The target is a uracil-DNA glycosylase-like domain-containing protein from Armatimonadota.

Target sequence: MQALELLHDQIRQCRRCEEDGFPIAPPPLVWGQAPAPFLLIGQAPGLSDWRGDRMYLGPAARKLIGWLCEAGFTEGDIGTTIYMTALTKCFPGRLPGKSTDRAPSPKERANCRHWLDAQWRLVSPRVVILFGKMSIDTFLPRMPLEEAVGRMFEKGGLTYIPLPHSSGASTWLNDPAHRRLLADAIQRIREAREKIAPPPPILGE

Starting minibinder sequence: QSKEDKLRELLDELILLIAILIAAKNSDYYPGGGNYPYPDDGYPSEGMIEIIMYMIEQLFKEILELIEELAKQ

A model of the two together, with the target as the first chain:
């Protein structure tokens, strides 16, 4: 899609947060095709993404992709059938002396919103996967994570499916009850995938 | 890919972009409006309109160049 290539080029040239004085590491990162039936929205790129010049390269992304494959996607669906994006598109850097990424501020998220809106309209998804609490809180009513994960939300003709963050620094998945909620969320994604793209006929028909 | 098939694809994309622009200008659009339910943290329509206008301009140039090539061939 030529329009998406033009949008991606515009996004990659954006320097708004850097110009506003945020300690952010451009360039902005993009990954996907349009149209796509699935839109996945995470928080922000990580260090591995910035170094590799593409979203979703780090260890957290590998776990996320494993969950999507458990839901019945192939690795070839990632970045094609599923358009991959985030609330902010630049690596936000790390706090001094910390091994964890800085969270993007409300102003940085507001600065990046028009890109997300344009991506959303070109992708034209039927299902939106909300990856991590910041993404969930942006698009769904605020609730405890254990009340969101494992459910499917219908609103405005779209289906929303929350996922917890997959980071090794997250302790939320240490609780076995929360691992069952994750299994339920993967099942919701599988159901949504099967509804949009039913499996091919069994060989021999 | 034939030049005729490419021209058809670009025209379809141009129509889509114009429809997006019209919907953004003529609707009660805001974050969480009728298309997408999410928190209201401001209306970004000016920035998105400029983005869509740029894409329309670039596609129109490409379409004209392709039409000229087809007319010469």
């Amino acid at each position: 899609m030529q329009a998406l290539e033009l949008l991606h080029d515009q996004i990659r040239q954006c320097r708004r947060c850097e110009e506003d004085g945020f300690p952010i590491a451009p360039p902005p990162l993009v990954w996907g095709q349009a149209p796509a039936p699935f839109l996945l929205i995470g928080q922000a790129p990580g260090l591995s993404d910035w170094r590799g010049d593409r979203m979703y390269l780090g260890p957290a992304a590998r776990k996320l992709i494993g969950w999507l494959c458990e839901a019945g996607f192939t690795e070839g669906d990632i970045g094609t059938t599923i358009y991959m994006t985030a609330l902010t598109k630049c690596f936000p850097g790390r706090l001094p002396g910390k091994s964890t990424d800085r969270a993007p501020s409300p102003k940085e998220r507001a600065n990046c919103r028009h890109w997300l809106d344009a991506q959303w309209r070109l992708v034209s998804p039927r299902v939106v996967i909300l990856f991590g609490k910041m993404s969930i809180d942006t698009f769904l009513p605020r609730m405890p994570l254990e009340e969101a994960v494992g459910r499917m939300f219908e609103k405005g003709g779209l289906t929303y499916i929350p996922l917890p963050h997959s980071s090794g620094a997250s302790t939320w998945l240490n609780d076995p009850a929360h691992r069952r909620l994750l299994a339920d969320a993967i099942q919701r994604i599988r159901e949504a995938r099967e509804k949009i793209a039913p499996p091919p006929p069994i060989l021999g028909e | 890919q034939s030049k005729e098939d490419k021209l058809r694809e670009l025209l379809d994309e141009l129509i889509l972009l114009i429809a997006i622009l019209i919907a953004a200008k003529n609707s009660d659009y805001y974050p969480g409006g009728g298309n997408y339910p999410y928190p209201d943290d401001g209306y970004p329509s000016e920035g998105m309109i400029e983005i869509i206008m740029y894409m329309i301009e670039q596609l129109f140039k490409e379409i004209l160049e392709l039409i000229e090539e087809l007319a010469k061939q």

Every structure and binding outcome described here is a computed prediction, and none has been measured.

The first step makes the substitution M48Q in the binder's second helix, where methionine rests against target residues D117, A118 and R121. The predicted effect is strongly negative, and the starting design remains the parent. The variant has no reliable placement on the target. Glutamine is about as long as methionine but ends in a polar amide, which may be costly to bury against A118 and the hydrocarbon portions of its neighbors.

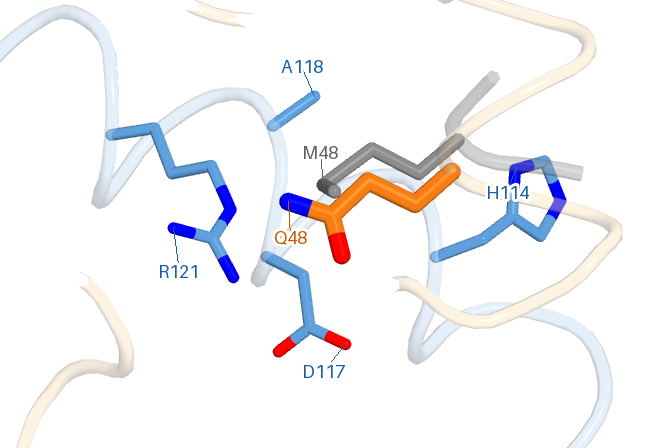
M48Q beside target H114, D117, A118 and R121, with the old side chain in gray, the new one in orange and the target's residues in blue. Here and below, any dashes link polar atoms that lie close in one sampled model; the text goes by what most predictions agree on, which may be fewer bonds.

The next step, P31T/P39N, replaces two prolines in the loop between the binder's helices. P31 has no consistent contact with the target, while P39 lies against target T138. The pair has a large negative predicted effect and is discarded. No bound arrangement emerges with confidence. Proline restricts the backbone, so removing two could loosen the loop, but neither substitution can be blamed individually.

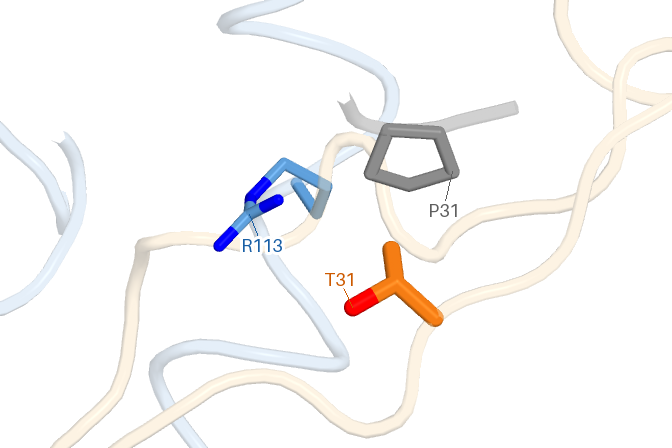
P31T near target R113, with the variant overlaid on the parent's pose.

N35V/Y38L alters the same loop. Binder N35 only grazes target G156, whereas Y38 packs against target R113 and F139 and forms a hydrogen bond with D117. Here too the predicted effect is strongly negative, and the parent is kept. The variant's position on the target is uncertain. Leucine lacks both the flat ring and the hydroxyl of tyrosine, which offers one explanation, although the valine may also contribute.

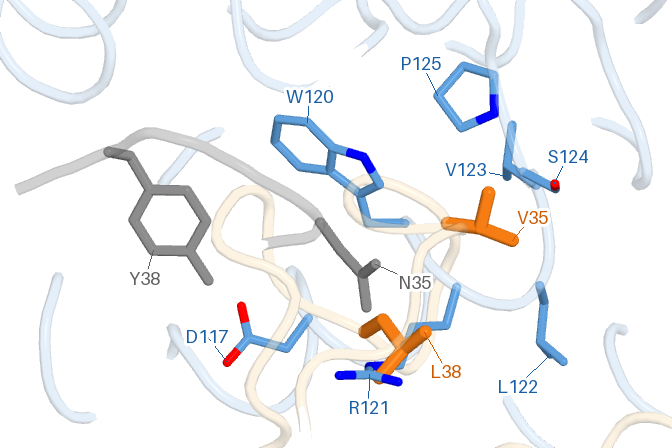
N35V/Y38L overlaid on the parent's pose, near target residues including D117, W120, R121 and L122.

L16E/Y38E introduces two carboxylates. L16, in the binder's first helix, brushes target M1, and Y38 has the same contacts with R113, D117 and F139. The predicted effect is sharply negative, so neither substitution is retained. Again there is no dependable complex to inspect. Glutamate at 38 would remove the ring and bring a negative charge near target D117, while glutamate at 16 could disturb the binder's own packing.

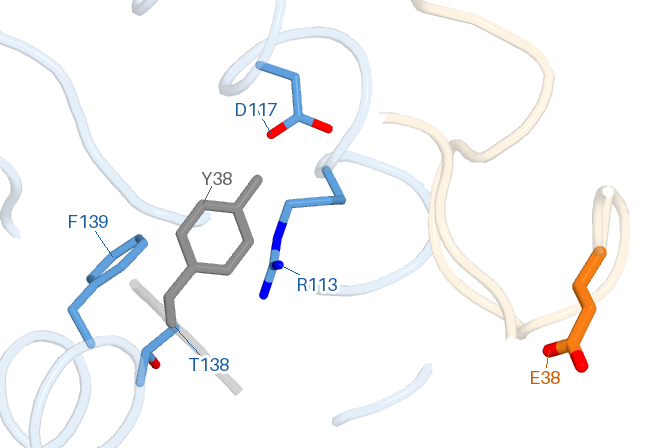
Y38E overlaid on the parent's pose, with target R113, D117, T138 and F139.

M55L changes a residue of the binder's second helix that sits in a hydrophobic patch formed by target A3, L6, L7 and L122. The predicted effect is positive, and this variant becomes the parent. L55 packs against just L6 and L7, and the neighboring binder residue Y54 gains a hydrogen bond to target Q10. Leucine is shorter and less flexible than methionine, and it may let the helix settle more favorably even though it reaches fewer residues.

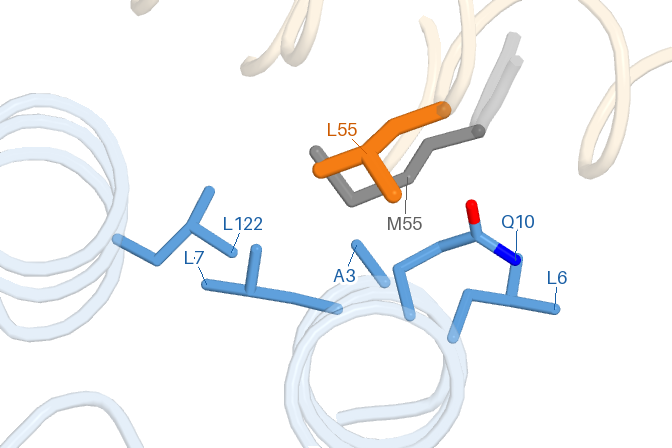
M55L among target A3, L6, L7, Q10 and L122.

The following step combines M48S/E62S, both in the second helix. In the new parent, M48 lies against target D117 and A118, and E62 both packs against target Q2 and hydrogen-bonds to it. The predicted effect is neutral, and the parent stays. S62 keeps a hydrogen bond to Q2, while S48 makes only glancing contact with H114, D117, A118 and R121. Position 48 therefore need not always be hydrophobic. Serine may be short enough to avoid the burial cost suggested for glutamine, though the different parent and the second substitution cloud the comparison.

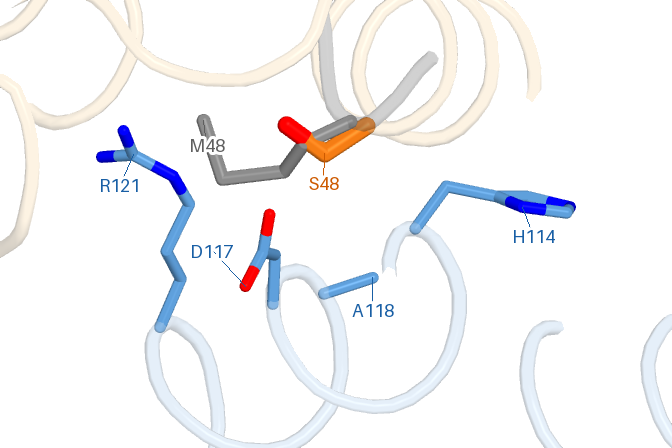
M48S beside target H114, D117, A118 and R121.

P31E/Y38F returns to the binder's loop, where P31 now lightly touches target W120 and R121, and Y38 leans on target R113. Predicted binding is essentially unchanged, and the pair is not adopted. The binder shifts, with F38 packing against target L116, D117 and F139 and E31 making no lasting contact. In this background, neither the proline at 31 nor the hydroxyl at 38 is indispensable. Set beside the leucine and glutamate variants, the result suggests that the ring is the useful feature at 38, although none of these steps changes that position alone.

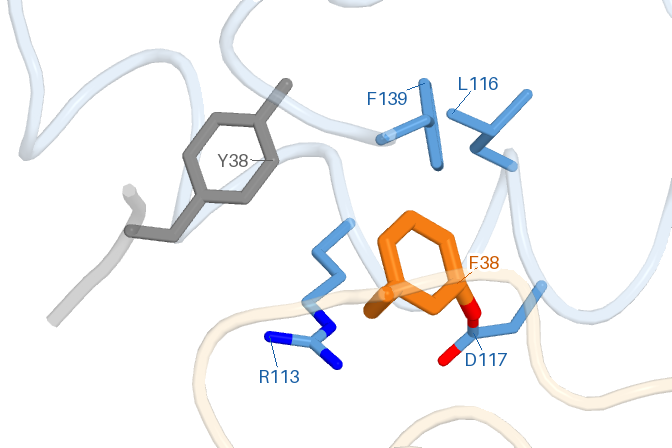
Y38F with target R113, L116, D117 and F139, the parent overlaid on the variant's pose.

M48F places an aromatic ring where the binder's methionine meets target D117 and A118. This step has a positive predicted effect, and the variant takes over as the parent, carrying M55L with it. F48 keeps both contacts and also packs against target R121. A broad, rigid ring can cover the small alanine and lie along the arginine side chain. It probably adds packing that serine cannot supply, without burying an amide as glutamine would.

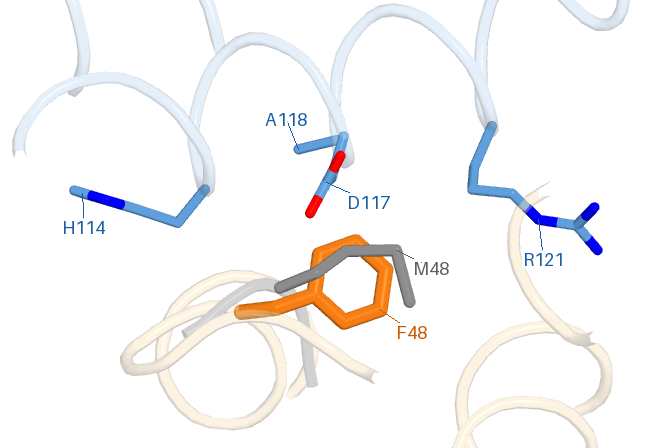
M48F with target H114, D117, A118 and R121.

L17I/L55F changes one residue in each binder helix. L17 contacts target A3, and L55 contacts target L6 and L7. The predicted effect is strongly negative, and both leucines stay. The variant cannot be placed on the target with confidence. Phenylalanine may be too bulky for a patch that accommodates methionine and leucine. However, isoleucine branches close to the backbone and could disturb the first helix, so the cause remains unresolved.

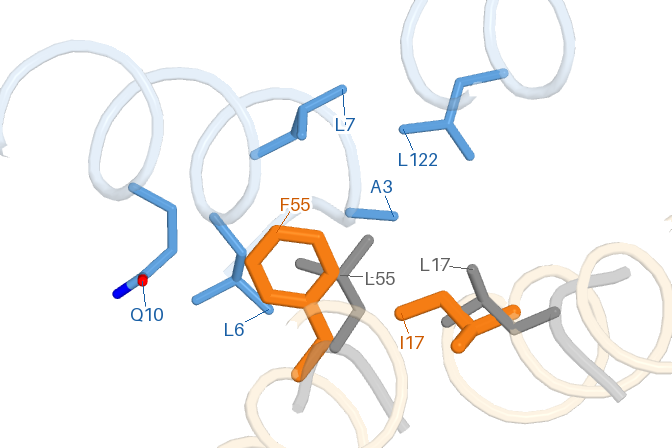
L55F/L17I near target A3, L6, L7, Q10 and L122.

Y36F removes the hydroxyl from a binder loop residue that just reaches target R109 and T138. The predicted effect is negligible, leaving the parent in place. F36 packs against target R121 instead. The ring apparently can occupy another spot on the surface with no net advantage.

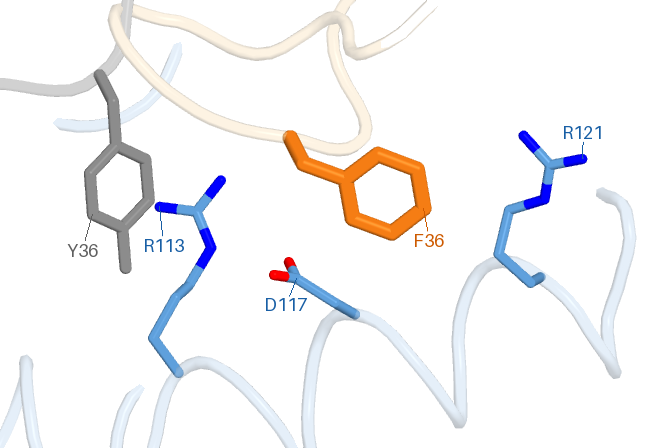
Y36F with target R113, D117 and R121, the parent overlaid on the variant's pose.

K6R exchanges one positive side chain for another early in the binder's first helix, where the lysine has no persistent target contact. The prediction shows no appreciable change, and lysine is retained. The arginine only skims target Q2, probably too peripheral a contact to matter.

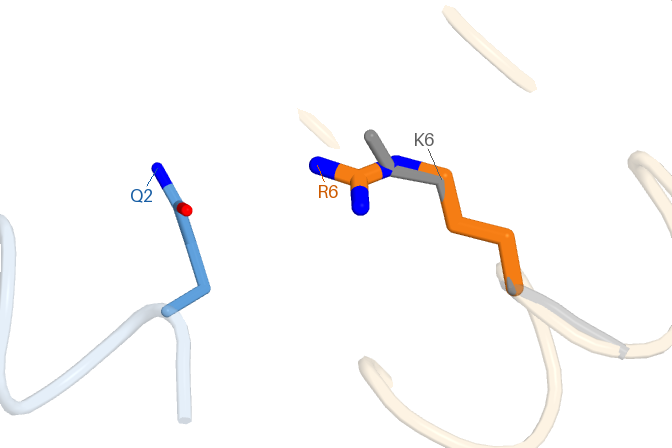
K6R near target Q2.

E13D/E62L involves two binder residues facing the target's N-terminus. E13 packs against M1 and Q2 and hydrogen-bonds to the backbone of Q2 and A3, while E62 packs and hydrogen-bonds with Q2. The predicted effect is neutral, so the parent is unchanged. D13 preserves both backbone hydrogen bonds and packs against A3, and L62 touches Q2 without a hydrogen bond. Backbone NH groups at the start of a helix are good partners for a carboxylate, and either acidic side chain seems able to reach them.

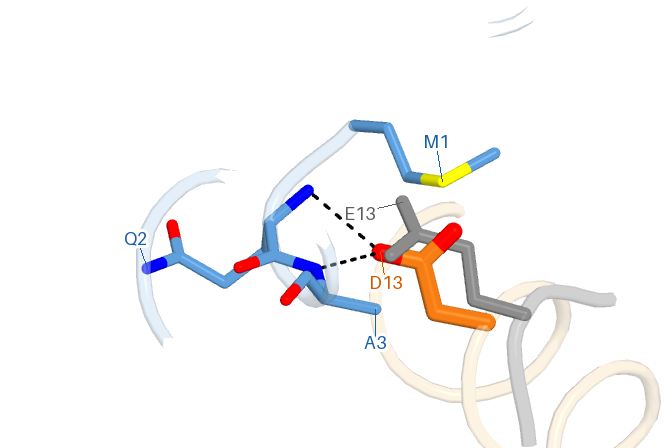
E13D beside target M1, Q2 and A3.

I20Y enlarges a residue in the binder's first helix that rests on target R121. Its predicted effect is negative, and isoleucine is kept. Y20 packs against R121 and L122 and forms a hydrogen bond to the R121 backbone. The binder also moves, bringing its Y30 against target R121 and its Y36 against target D117, with a further hydrogen bond. These added contacts do not explain the decline. Accommodating the larger ring may compromise the fit elsewhere.

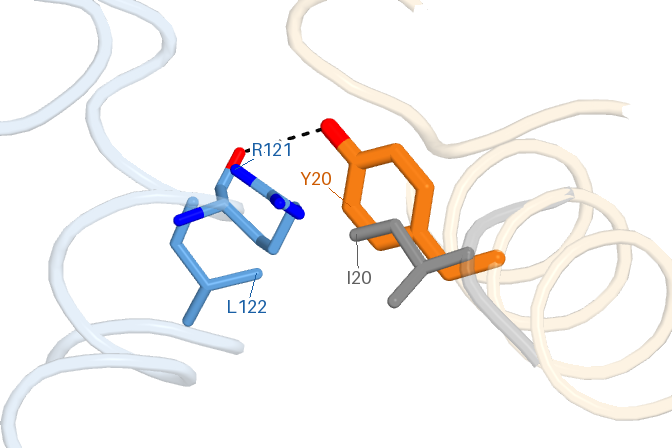
I20Y with target R121 and L122.

P37G swaps the most constrained residue for the most flexible, at a binder loop position in faint contact with target R109 and T138. The predicted effect is neither positive nor negative, and the substitution is set aside. G37 has no regular contact with the target. This proline seems to contribute little, either by touching the target or by stiffening the loop.

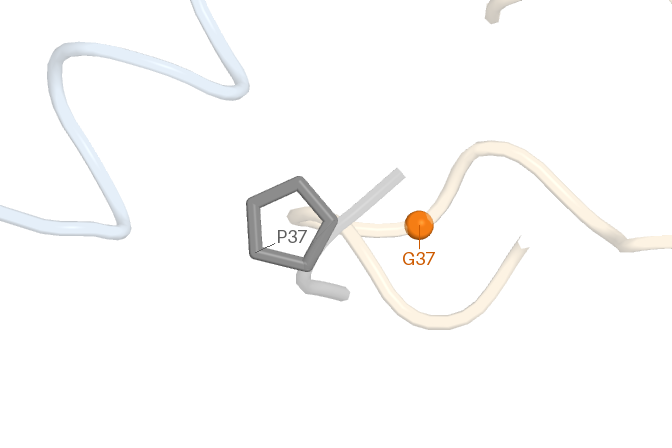
P37G, with the parent overlaid on the variant's pose and no target residue close enough to show.

E62K reverses the charge of the second-helix residue that packs against and hydrogen-bonds to target Q2. Predicted binding stays about level, and the parent stands. K62 loses the hydrogen bond but lies against target Q2 and L6. Together with the serine and leucine variants, this suggests that position 62 needs neither a particular charge nor that bond.

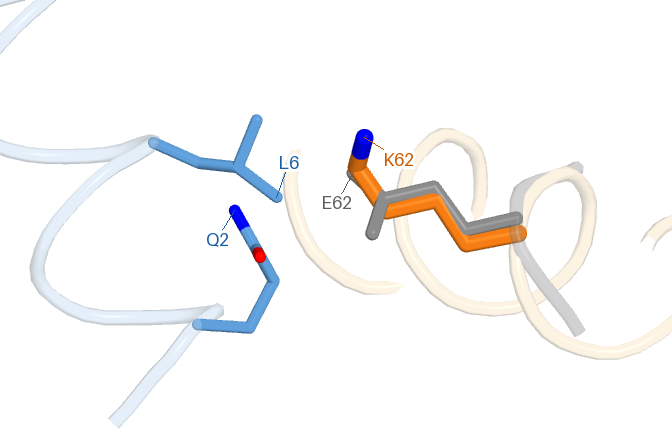
E62K beside target Q2 and L6.

P44V/F60T changes a binder loop residue and a second-helix residue, neither of which maintains contact with the target in the parent. The predicted effect is positive, and the variant becomes the parent. V44 and T60 also lack stable target contacts, but the binder shifts. Its Y36 gains a hydrogen bond to target D117, and its Y38 packs against target W120 and hydrogen-bonds to R121. The benefit is probably indirect, perhaps through altered loop geometry or helix packing, and it cannot be assigned to either substitution alone.

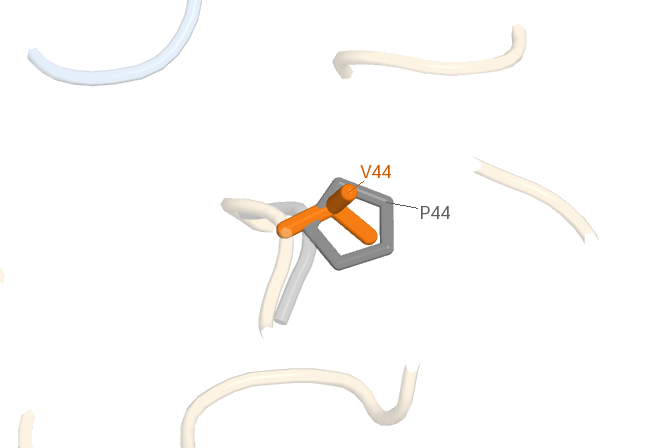
P44V, with no target residue near enough to be drawn.

The best design overall carries P44V/M48F/L55 in place of the original P44, M48 and M55, together with F60T. Its interface is modelled with confidence, and its predicted binding is far better than that of the starting design.

Final sequence: QSKEDKLRELLDELILLIAILIAAKNSDYYPGGGNYPYPDDGYVSEGFIEIIMYLIEQLTKEILELIEELAKQ

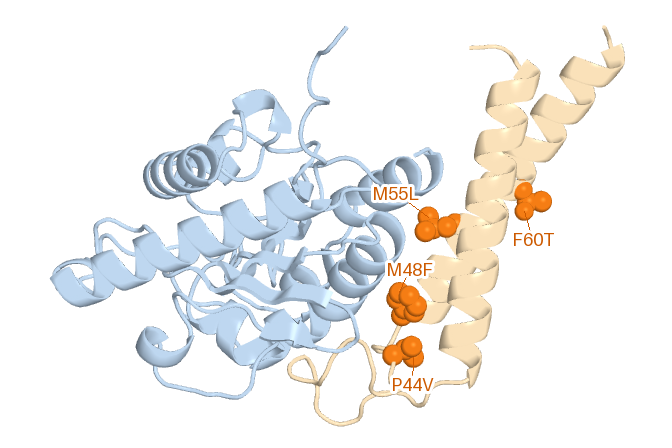
The whole final complex, with the target in pale blue, the binder in pale orange and the side chains that differ from the start as orange spheres.

For this target, the predictions favor a binder helix with nonpolar side chains matched to two patches: leucine at 55 against target L6 and L7, and phenylalanine at 48 across target D117, A118 and R121. The same helix places I51 against target H114 and W115, and Y54 within hydrogen-bonding reach of target Q10, although neither was varied. On the other binder helix, the predictions prefer isoleucine to tyrosine at 20 beside target R121, and accept either glutamate or aspartate at 13 against the backbone of target Q2 and A3.

In the binder's loop, they appear to favor an aromatic ring at 38, which in the best design meets target W120, R121 and F139, while binder Y36 and S45 hydrogen-bond to target D117. Valine at 44 and threonine at 60 are favored as a pair, and positions 6, 36, 37 and 62 tolerate the alternatives tried. The clearest substitutions to avoid are M48Q and I20Y. Loss of the ring at 38, phenylalanine at 55 and removal of both P31 and P39 also call for caution, though the evidence for each comes only from paired substitutions.